Tuning a minibinder against a bacterial zinc-ribbon protein

The target is a bacterial zinc-ribbon-containing protein that may bind nucleic acids, and the sequence used here may be just one domain of it.

Target sequence: MYAFEITINNSHVLKYDDFEHHIFAYLRFLQDNGQILPKDDHLPIIQGKTTKITVVCPEQDSLSTKYMNQYARQMHDKIVQGTGNLITHQLVGYDYDYPLPRFAPPNQSQFYVLRYGWSSPIIDGITHQGIPLYHLPMQDFDDRFIDELWSWYRQAQALYRLWLGSVPDTEAFALQQRQSVDSSHSQIGRKLCQQIEAVTSVPTYYFLANYRDWSKAADLNQKCPLTGQDWRIDSKISNYIDFKCDKSRLVSEFSQNCADNDI

Starting binder, 82 residues: MKRYKIRVRAPKKFAKPLFWLLTSAQFDVELDGRTLVIRAEDEDRLEQFKILFNKFLSDFKKKEDRYLVIIEEGEREESFVV

Predicted complex (target, then binder):
């Protein structure tokens, strides 16, 4: 991934109402469109007559205006007009996992998976590389899609942290939400998968987490929770998915099966 | 083959979360029960593993948790418990 420094001239900021608000909105819209990686806070740094923001991007051209949606474009143009200067950027480094490809090339995926914990909420089902959202036909989605996608992703993160935090009552709730196909969290994720597939024509699957401690025999005998069919796949298809049901558009993994391995 | 082989035996709950963290960072990693096997090409990649692993421990490790770590470089081996 590519580290860029964004530079905005602030020489006339006293004449520009809402300058700081427009910068934060601009960064938020770029993040929502997948042009910059999500952070809780993109801290602007004032250096004399310039404001500088360090961001991490999927691709070398991720900050191009050609990828901007109407909201990011509007804020970009307001900042340029208000300051009288172009917004510029410079490559300043790489993520420590460079040169490894964390993002998929456009239009090469056989299927997508909706899953928390990767560089994008939408991933290539075989390679598990992130799909940059701006490579999707974003204009063809429902107006609320991007907000619902990121809302689902943030909910998944909160549930994951509640489980890993080992608070007993919250663990059970978090596991139920992430592992049950019937949970409100899973129902929202499955709806998002349907929307992605309808717009992109790429088969899109919802990932059910499996943090259960079942035996290997129980894992091998599990069925798709919606169709009741055997859904075990050959490990040669993917190193990341153990079960796949084409009818239900569900994927999942083996449990931890530590009950058999720890004795 | 790759220069470093790292074996991690994690507590039951954290083995799979650690496996997925490393997989998401594009590491060559395998999981068998509680044991992870990570292969790193060079010293820079080994250092990246250490950064991610220490961050994971900082976020989630409890006082009673024990991680056994074995780092192999050719015939050389270093082991420790965290």
């Amino acid at each position: 991934m590519y580290a860029f420094e964004i530079t905005i001239n602030n020489s006339h900021v006293l004449k520009y109402d809402d300058f700081e608000h427009h910068i934060f909105a601009y960064l938020r819209f770029l993040q929502d469109n997948g042009q910059i990686l999500p952070k809780d806070d993109h801290l602007p740094i004032i250096q004399g007559k310039t404001t500088k923001i360090t961001v991490v991007c999927p691709e070398q051209d991720s900050l191009s205006t050609k990828y901007m949606n109407q909201y990011a474009r509007q804020m970009h143009d307001k900042i340029v007009q208000g300051t009288g200067n172009l917004i510029t950027h410079q490559l300043v480094g790489y993520d420590y996992d460079y040169p490894l490809p964390r993002f998929a090339p456009p239009n090469q995926s056989q299927f997508y998976v909706l899953r928390y914990g990767w560089s994008s909420p939408i991933i290539d089902g075989i390679t598990h590389q992130g799909i940059p959202l701006y490579h999707l036909p974003m204009q063809d989605f429902d107006d609320r899609f991007i907000d619902e996608l990121w809302s689902w992703y943030r909910q998944a993160q909160a549930l994951y942290r509640l489980w890993l935090g080992s608070v007993p009552d919250t663990e059970a709730f978090a596991l139920q939400q992430r592992q049950s196909v019937d949970s409100s969290h899973s129902q929202i994720g499955r709806k998002l998968c349907q929307q992605i597939e309808a717009v992109t024509s790429v088969p899109t699957y919802y990932f059910l987490a499996n943090y259960r401690d079942w035996s290997k025999a129980a894992d091998l005998n599990q069925k798709c929770p919606l169709t009741g069919q055997d859904w075990r796949i050959d490990s040669k298809i993917s190193n990341y998915i153990d079960f796949k049901c084409d009818k239900s558009r569900l994927v999942s993994e083996f449990s931890q099966n530590c009950a058999d391995n720890d004795i | 083959m790759k220069r470093y082989k790292i074996r991690v035996r994690a507590p039951k709950k954290f083995a799979k979360p650690l496996f997925w963290l490393l997989t998401s960072a594009q590491f060559d990693v395998e999981l068998d029960g509680r044991t992870l096997v990570i292969r790193a090409e060079d010293e820079d990649r080994l250092e990246q593993f250490k950064i991610l692993f220490n961050k994971f421990l900082s976020d989630f490790k409890k006082k009673e948790d024990r991680y056994l770590v074995i780092i192999e470089e050719g015939e050389r081996e270093e082991s420790f418990v965290v």

The site on the target consisted mostly of loops. It included a helical patch around W163, L164 and E171, a region with N210, Y211, Y240 and E253, and a set of loops bearing Y96, L100, R102, R115, W118 and H128. The binder presented mainly its first helix, with some support from the second.

All structures and binding changes described here were computed, and none was measured in the lab. Each candidate was made from the best design so far and compared with it.

Candidate 1. L52->V shortened a side chain on the binder's second helix that rested against the target's Y96. The change was predicted to strengthen binding, and it was carried forward. V52 still lay against Y96, while the binder's F60 picked up a contact with the target's Y160. Valine is hydrophobic like leucine but smaller, so it may have let the helix settle more comfortably without giving up the aromatic ring.

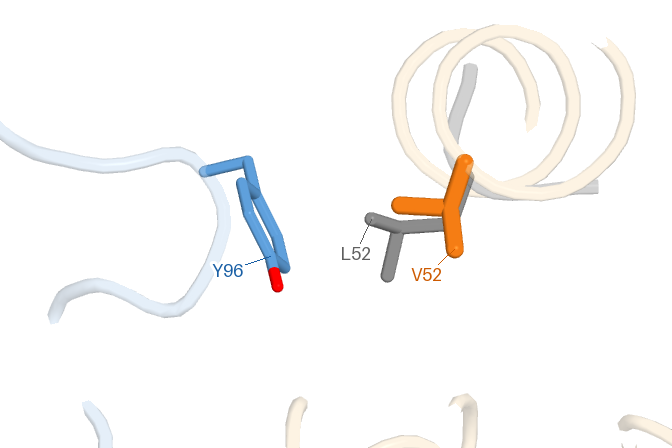
L52->V beside the target's Y96, with the old side chain in gray, the new one in orange and target residues in blue. These views use one predicted model apiece and draw its polar contacts as dashes; the discussion ignores those that don't recur across predictions.

Candidate 2. D59->L replaced an aspartate on the second helix that formed a salt bridge with the target's R161. The result was a predicted loss, so D59 stayed. Leucine found no lasting partner, and the binder moved on the site. Its W20 reached the target's H128 and F207, but its K16 left Q256 and its P17 left L164 and Y211. Giving up a charge pair for a greasy side chain with nothing to cover probably cost more than the rearrangement returned.

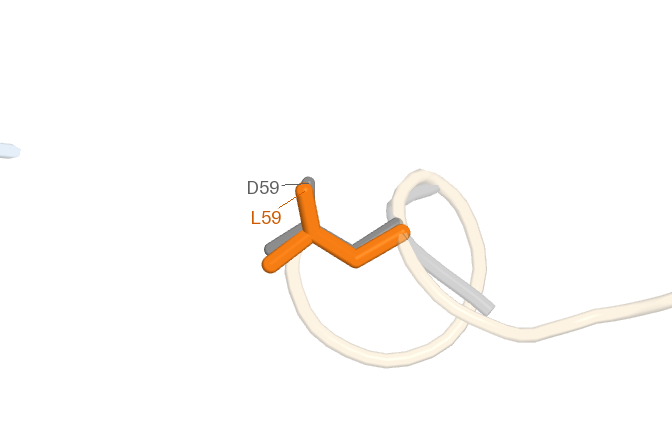
D59->L, with the old binder laid onto the new pose and no target residue near enough to be drawn.

Candidate 3. K13->N + P17->V + R34->N altered the first helix and a loop. The binder's K13 had lain against the target's W163 and L164, hydrogen-bonded to the W163 backbone and paired with E171. P17 had touched W163, L164 and Y211, while R34 had no regular partner. Predicted binding weakened sharply, and the candidate was dropped. The binder could no longer be placed reliably, so there were no new contacts to interpret. Asparagine lacks lysine's reach and charge, making position 13 a reasonable suspect, but the three changes could not be separated.

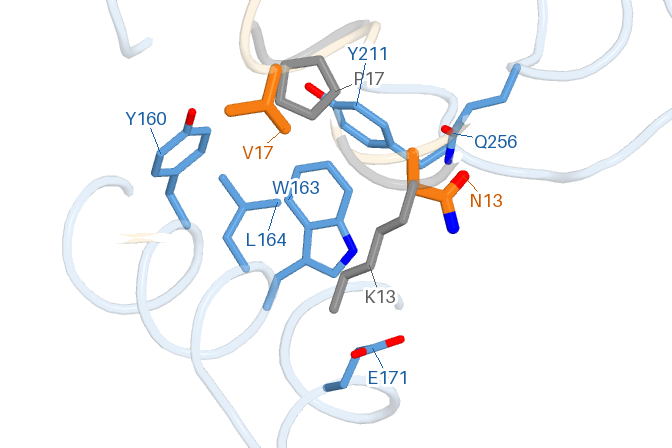
K13->N and P17->V in the variant laid onto the earlier design's pose, near the target's Y160, W163, L164, E171, Y211 and Q256.

Candidate 4. S24->F put an aromatic ring on the first helix. The serine had touched the target's W118 and made hydrogen bonds with R102 and the G117 backbone. Predicted binding was essentially unchanged, and serine was retained. F24 nestled among the target's R115, G117, W118, I123 and H128, but the hydrogen bonds disappeared, and the binder's Q26 lost hold of L100 and P101. The added packing seems only to have offset what was surrendered.

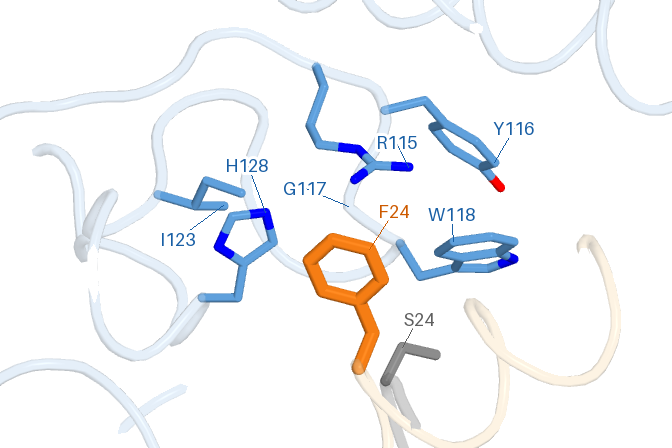
S24->F among the target's R115, Y116, G117, W118, I123 and H128.

Candidate 5. Q48->L changed a second-helix glutamine that lay against the target's Y96 and hydrogen-bonded to its backbone. This was predicted to weaken binding and was set aside. L48 only grazed Y96 and P99, and the hydrogen bonds from the binder's S24 to R102 and from its Q26 to P101 also vanished. An exposed stretch of backbone offers polar groups that an amide can satisfy and leucine cannot, which may explain the preference.

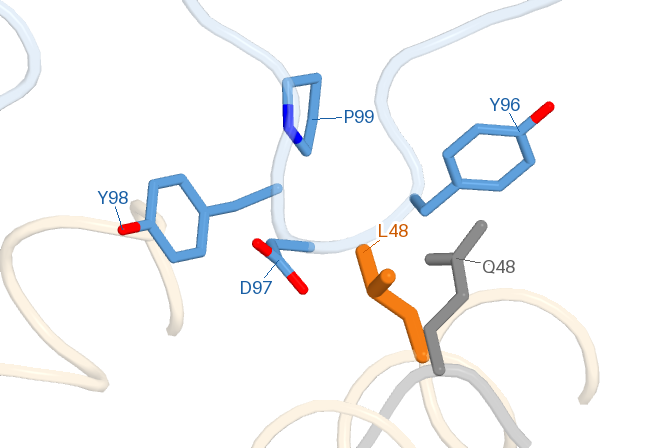
Q48->L beside the target's Y96, D97, Y98 and P99.

Candidate 6. W20->H put a smaller ring in the middle of the first helix, where tryptophan had contacted the target's W118 and Y240 and hydrogen-bonded to E253. A predicted gain followed, making this the best design so far. H20 hydrogen-bonded to both R115 and E253 and lay against R115 and H128. The binder repositioned, bringing its L21 onto W118 and its K13 into a hydrogen bond with S166, although P17 and T23 lost some packing. Histidine can donate a hydrogen bond at one ring nitrogen and accept one at the other, which plausibly suited a spot flanked by opposite charges.

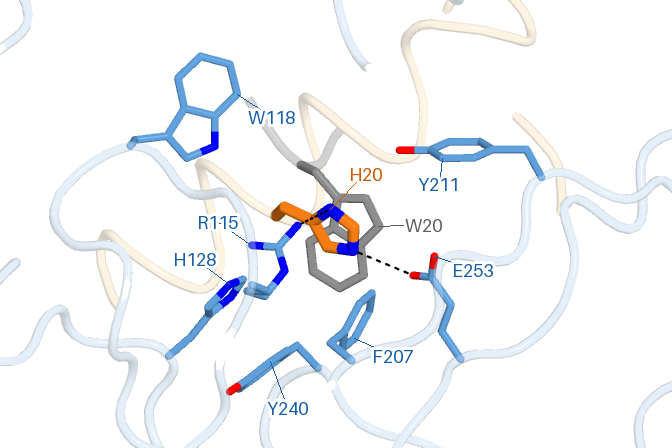
W20->H among the target's R115, W118, H128, F207, Y211, Y240 and E253.

Candidate 7. K16->S + S24->L + D32->Q changed two residues on the first helix and one on the second strand. The binder's K16 had formed a salt bridge with the target's E253, hydrogen-bonded to the backbones of N210 and F254, and run alongside Y211. S24 had bonded to R102 and touched H128, and D32 had paired with K216. The predicted loss was large, and none of the changes was kept. No trustworthy arrangement of the complex emerged. Serine is too short to reproduce the K16 network, a likely contributor, though this candidate alone could not assign the blame.

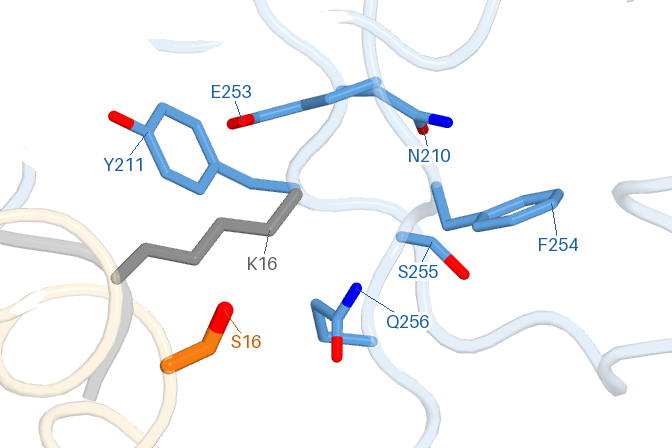
The K16->S change near the target's N210, Y211, E253, F254, S255 and Q256.

Candidate 8. D32->S removed the second-strand carboxylate that paired with the target's K216. Binding was predicted to weaken, so the best design so far kept its aspartate. S32 hydrogen-bonded to the target's N261 instead, and the neighboring G33 made a backbone hydrogen bond with Q256. In this setting, those neutral bonds apparently did not make up for the salt bridge.

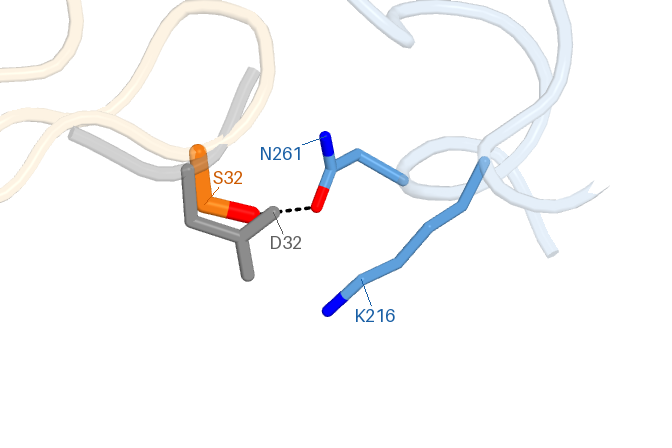
D32->S with the target's K216 and N261.

Candidate 9. S24->D placed a negative charge where the first-helix serine had bonded to the target's R102 and touched H128. The prediction showed no real difference, and S24 again remained. D24 formed a salt bridge with R115 and a hydrogen bond with Y240. Meanwhile, the binder's H20 lost its bond to R115 and its contact with H128. The aspartate may simply have taken over the histidine's partner, exchanging one favorable interaction for another.

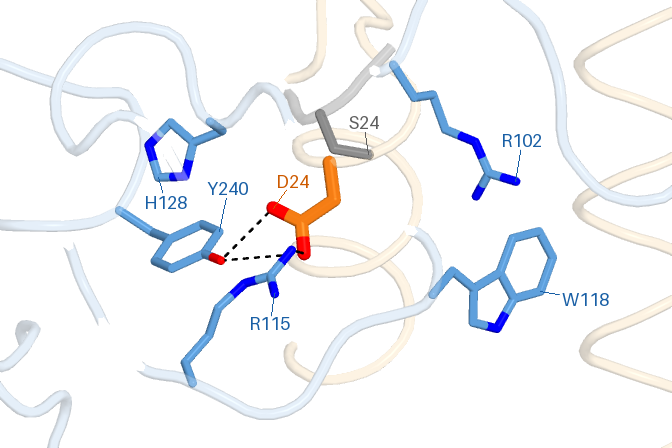
S24->D among the target's R102, R115, W118, H128 and Y240.

Candidate 10. K16->L changed only the first-helix lysine that linked the target's E253, Y211 and the N210 and F254 backbones. It was predicted to weaken binding greatly and was discarded. L16 preserved the contact with Y211 but none of the polar bonds, and the binder's H20 and L21 came away from H128 and W118. Leucine can imitate lysine's hydrocarbon stem but not its charged tip. That tip was therefore probably the crucial part, a reading consistent with candidate 7.

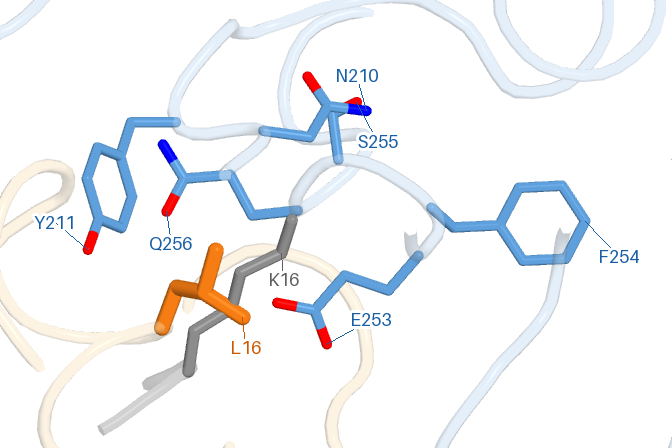
K16->L near the target's N210, Y211, E253, F254, S255 and Q256.

Candidate 11. F14->L + A25->G + D32->S trimmed three binder side chains. F14, on the first helix, had rested on the target's L164. A25, at the far end of that helix, had brushed L100 and R102, and D32 on the second strand had paired with K216. Together they gave a predicted gain, and all three were carried forward. L14 only skimmed L164, G25 lay lightly against L100, P101 and R102, and S32 touched N261. The backbone of the binder's L21 also gained a hydrogen bond with R102, perhaps because glycine left more room nearby. Since D32->S alone had been a predicted loss, the benefit presumably came from the other changes or from the combination, but no single change could be credited.

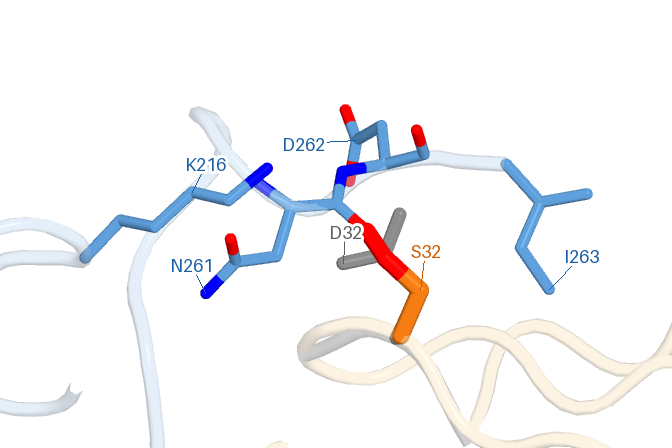
The D32->S change near the target's K216, N261, D262 and I263.

Candidate 12. G33->D added a charged side chain to a binder loop that made only glancing contact with the target's N257, C258 and N261. Predicted binding stayed about level, and glycine was kept. D33 was similarly loose beside Q256, C258 and A259. With no charge partner engaged, the aspartate probably had little to contribute at this edge.

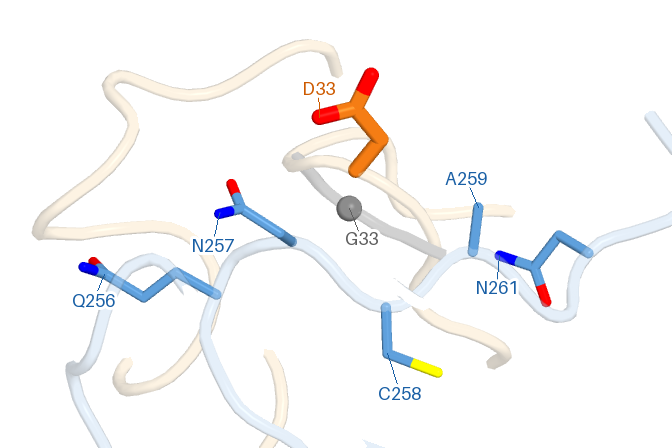
G33->D near the target's Q256, N257, C258, A259 and N261.

Candidate 13. K13->Y exchanged the first-helix lysine that lay across the target's W163 and L164, bonded to S166 and the W163 backbone, and paired with E171. A large predicted loss ruled it out. Y13 made only faint contact with W163, L164 and Q256, and the binder's F19 slipped off Y240. Although the patch looked hydrophobic, it seemed to need a flexible chain ending in a positive charge. Neither tyrosine nor the asparagine in candidate 3 offered that.

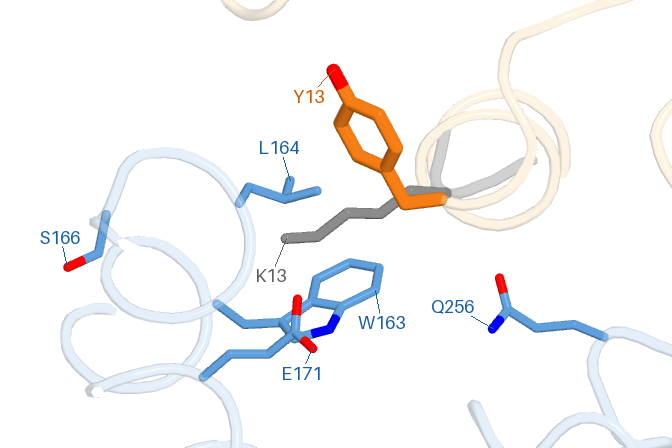
K13->Y near the target's W163, L164, S166, E171 and Q256.

Candidate 14. L36->I swapped isomers on the binder's third strand, at a position with no consistent target contact. It made no appreciable difference to predicted binding and was not adopted. I36 also stayed clear of the target, so this conservative change likely had little means of affecting the interface.

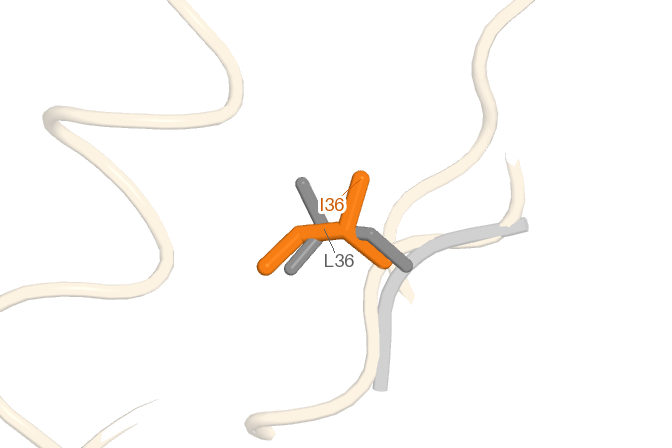
L36->I, with no target residue close enough to be drawn.

Candidate 15. F19->R replaced a first-helix ring that lay against the target's Y240. Predicted binding fell steeply, and F19 was retained. R19 did form a salt bridge with D242, and the binder's T23 and S24 made new contacts with H128. However, its P17 left W163, H20 left H128, and L21 lost the bond to R102. The aromatic contact may have helped seat the whole helix in a way that the new charge pair could not.

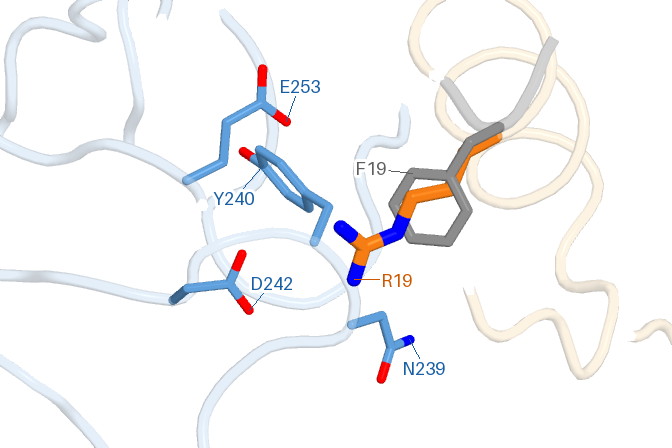
F19->R near the target's N239, Y240, D242 and E253.

The best design overall was candidate 11, which carried F14->L + W20->H + A25->G + D32->S + L52->V. It showed a large predicted gain over the start, and its interface was modelled with confidence.

Final sequence: MKRYKIRVRAPKKLAKPLFHLLTSGQFDVELSGRTLVIRAEDEDRLEQFKIVFNKFLSDFKKKEDRYLVIIEEGEREESFVV

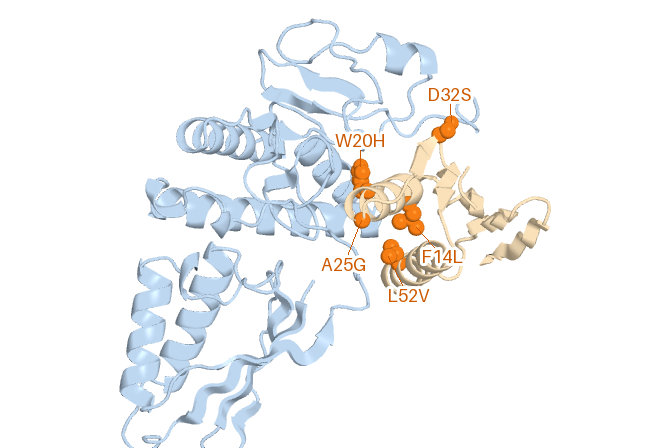
The whole final complex, with the target in pale blue, the binder in pale orange and side chains that differ from the start as orange spheres.

For this target, the predictions favored an interface carried by the binder's first helix. They favored lysine at 13, to cross the target's W163 and L164 and reach E171, and lysine at 16, to engage E253 and the nearby backbone. Position 19 did best with an aromatic ring against Y240, and position 20 with a compact polar ring between R115 and E253. On the second helix, they preferred valine to leucine at 52, and glutamine at 48 and aspartate at 59 to leucine. Smaller residues at 14, 25 and 32 were supported only as a set, while positions 24, 33 and 36 tolerated single changes without benefit.

The predictions argued most strongly against replacing either anchoring lysine with an uncharged residue, or the ring at 19 with arginine. They also discouraged trading an engaged polar side chain for leucine. A new salt bridge or extra packing brought no predicted gain when it came at the expense of the contacts that already held the helix in place.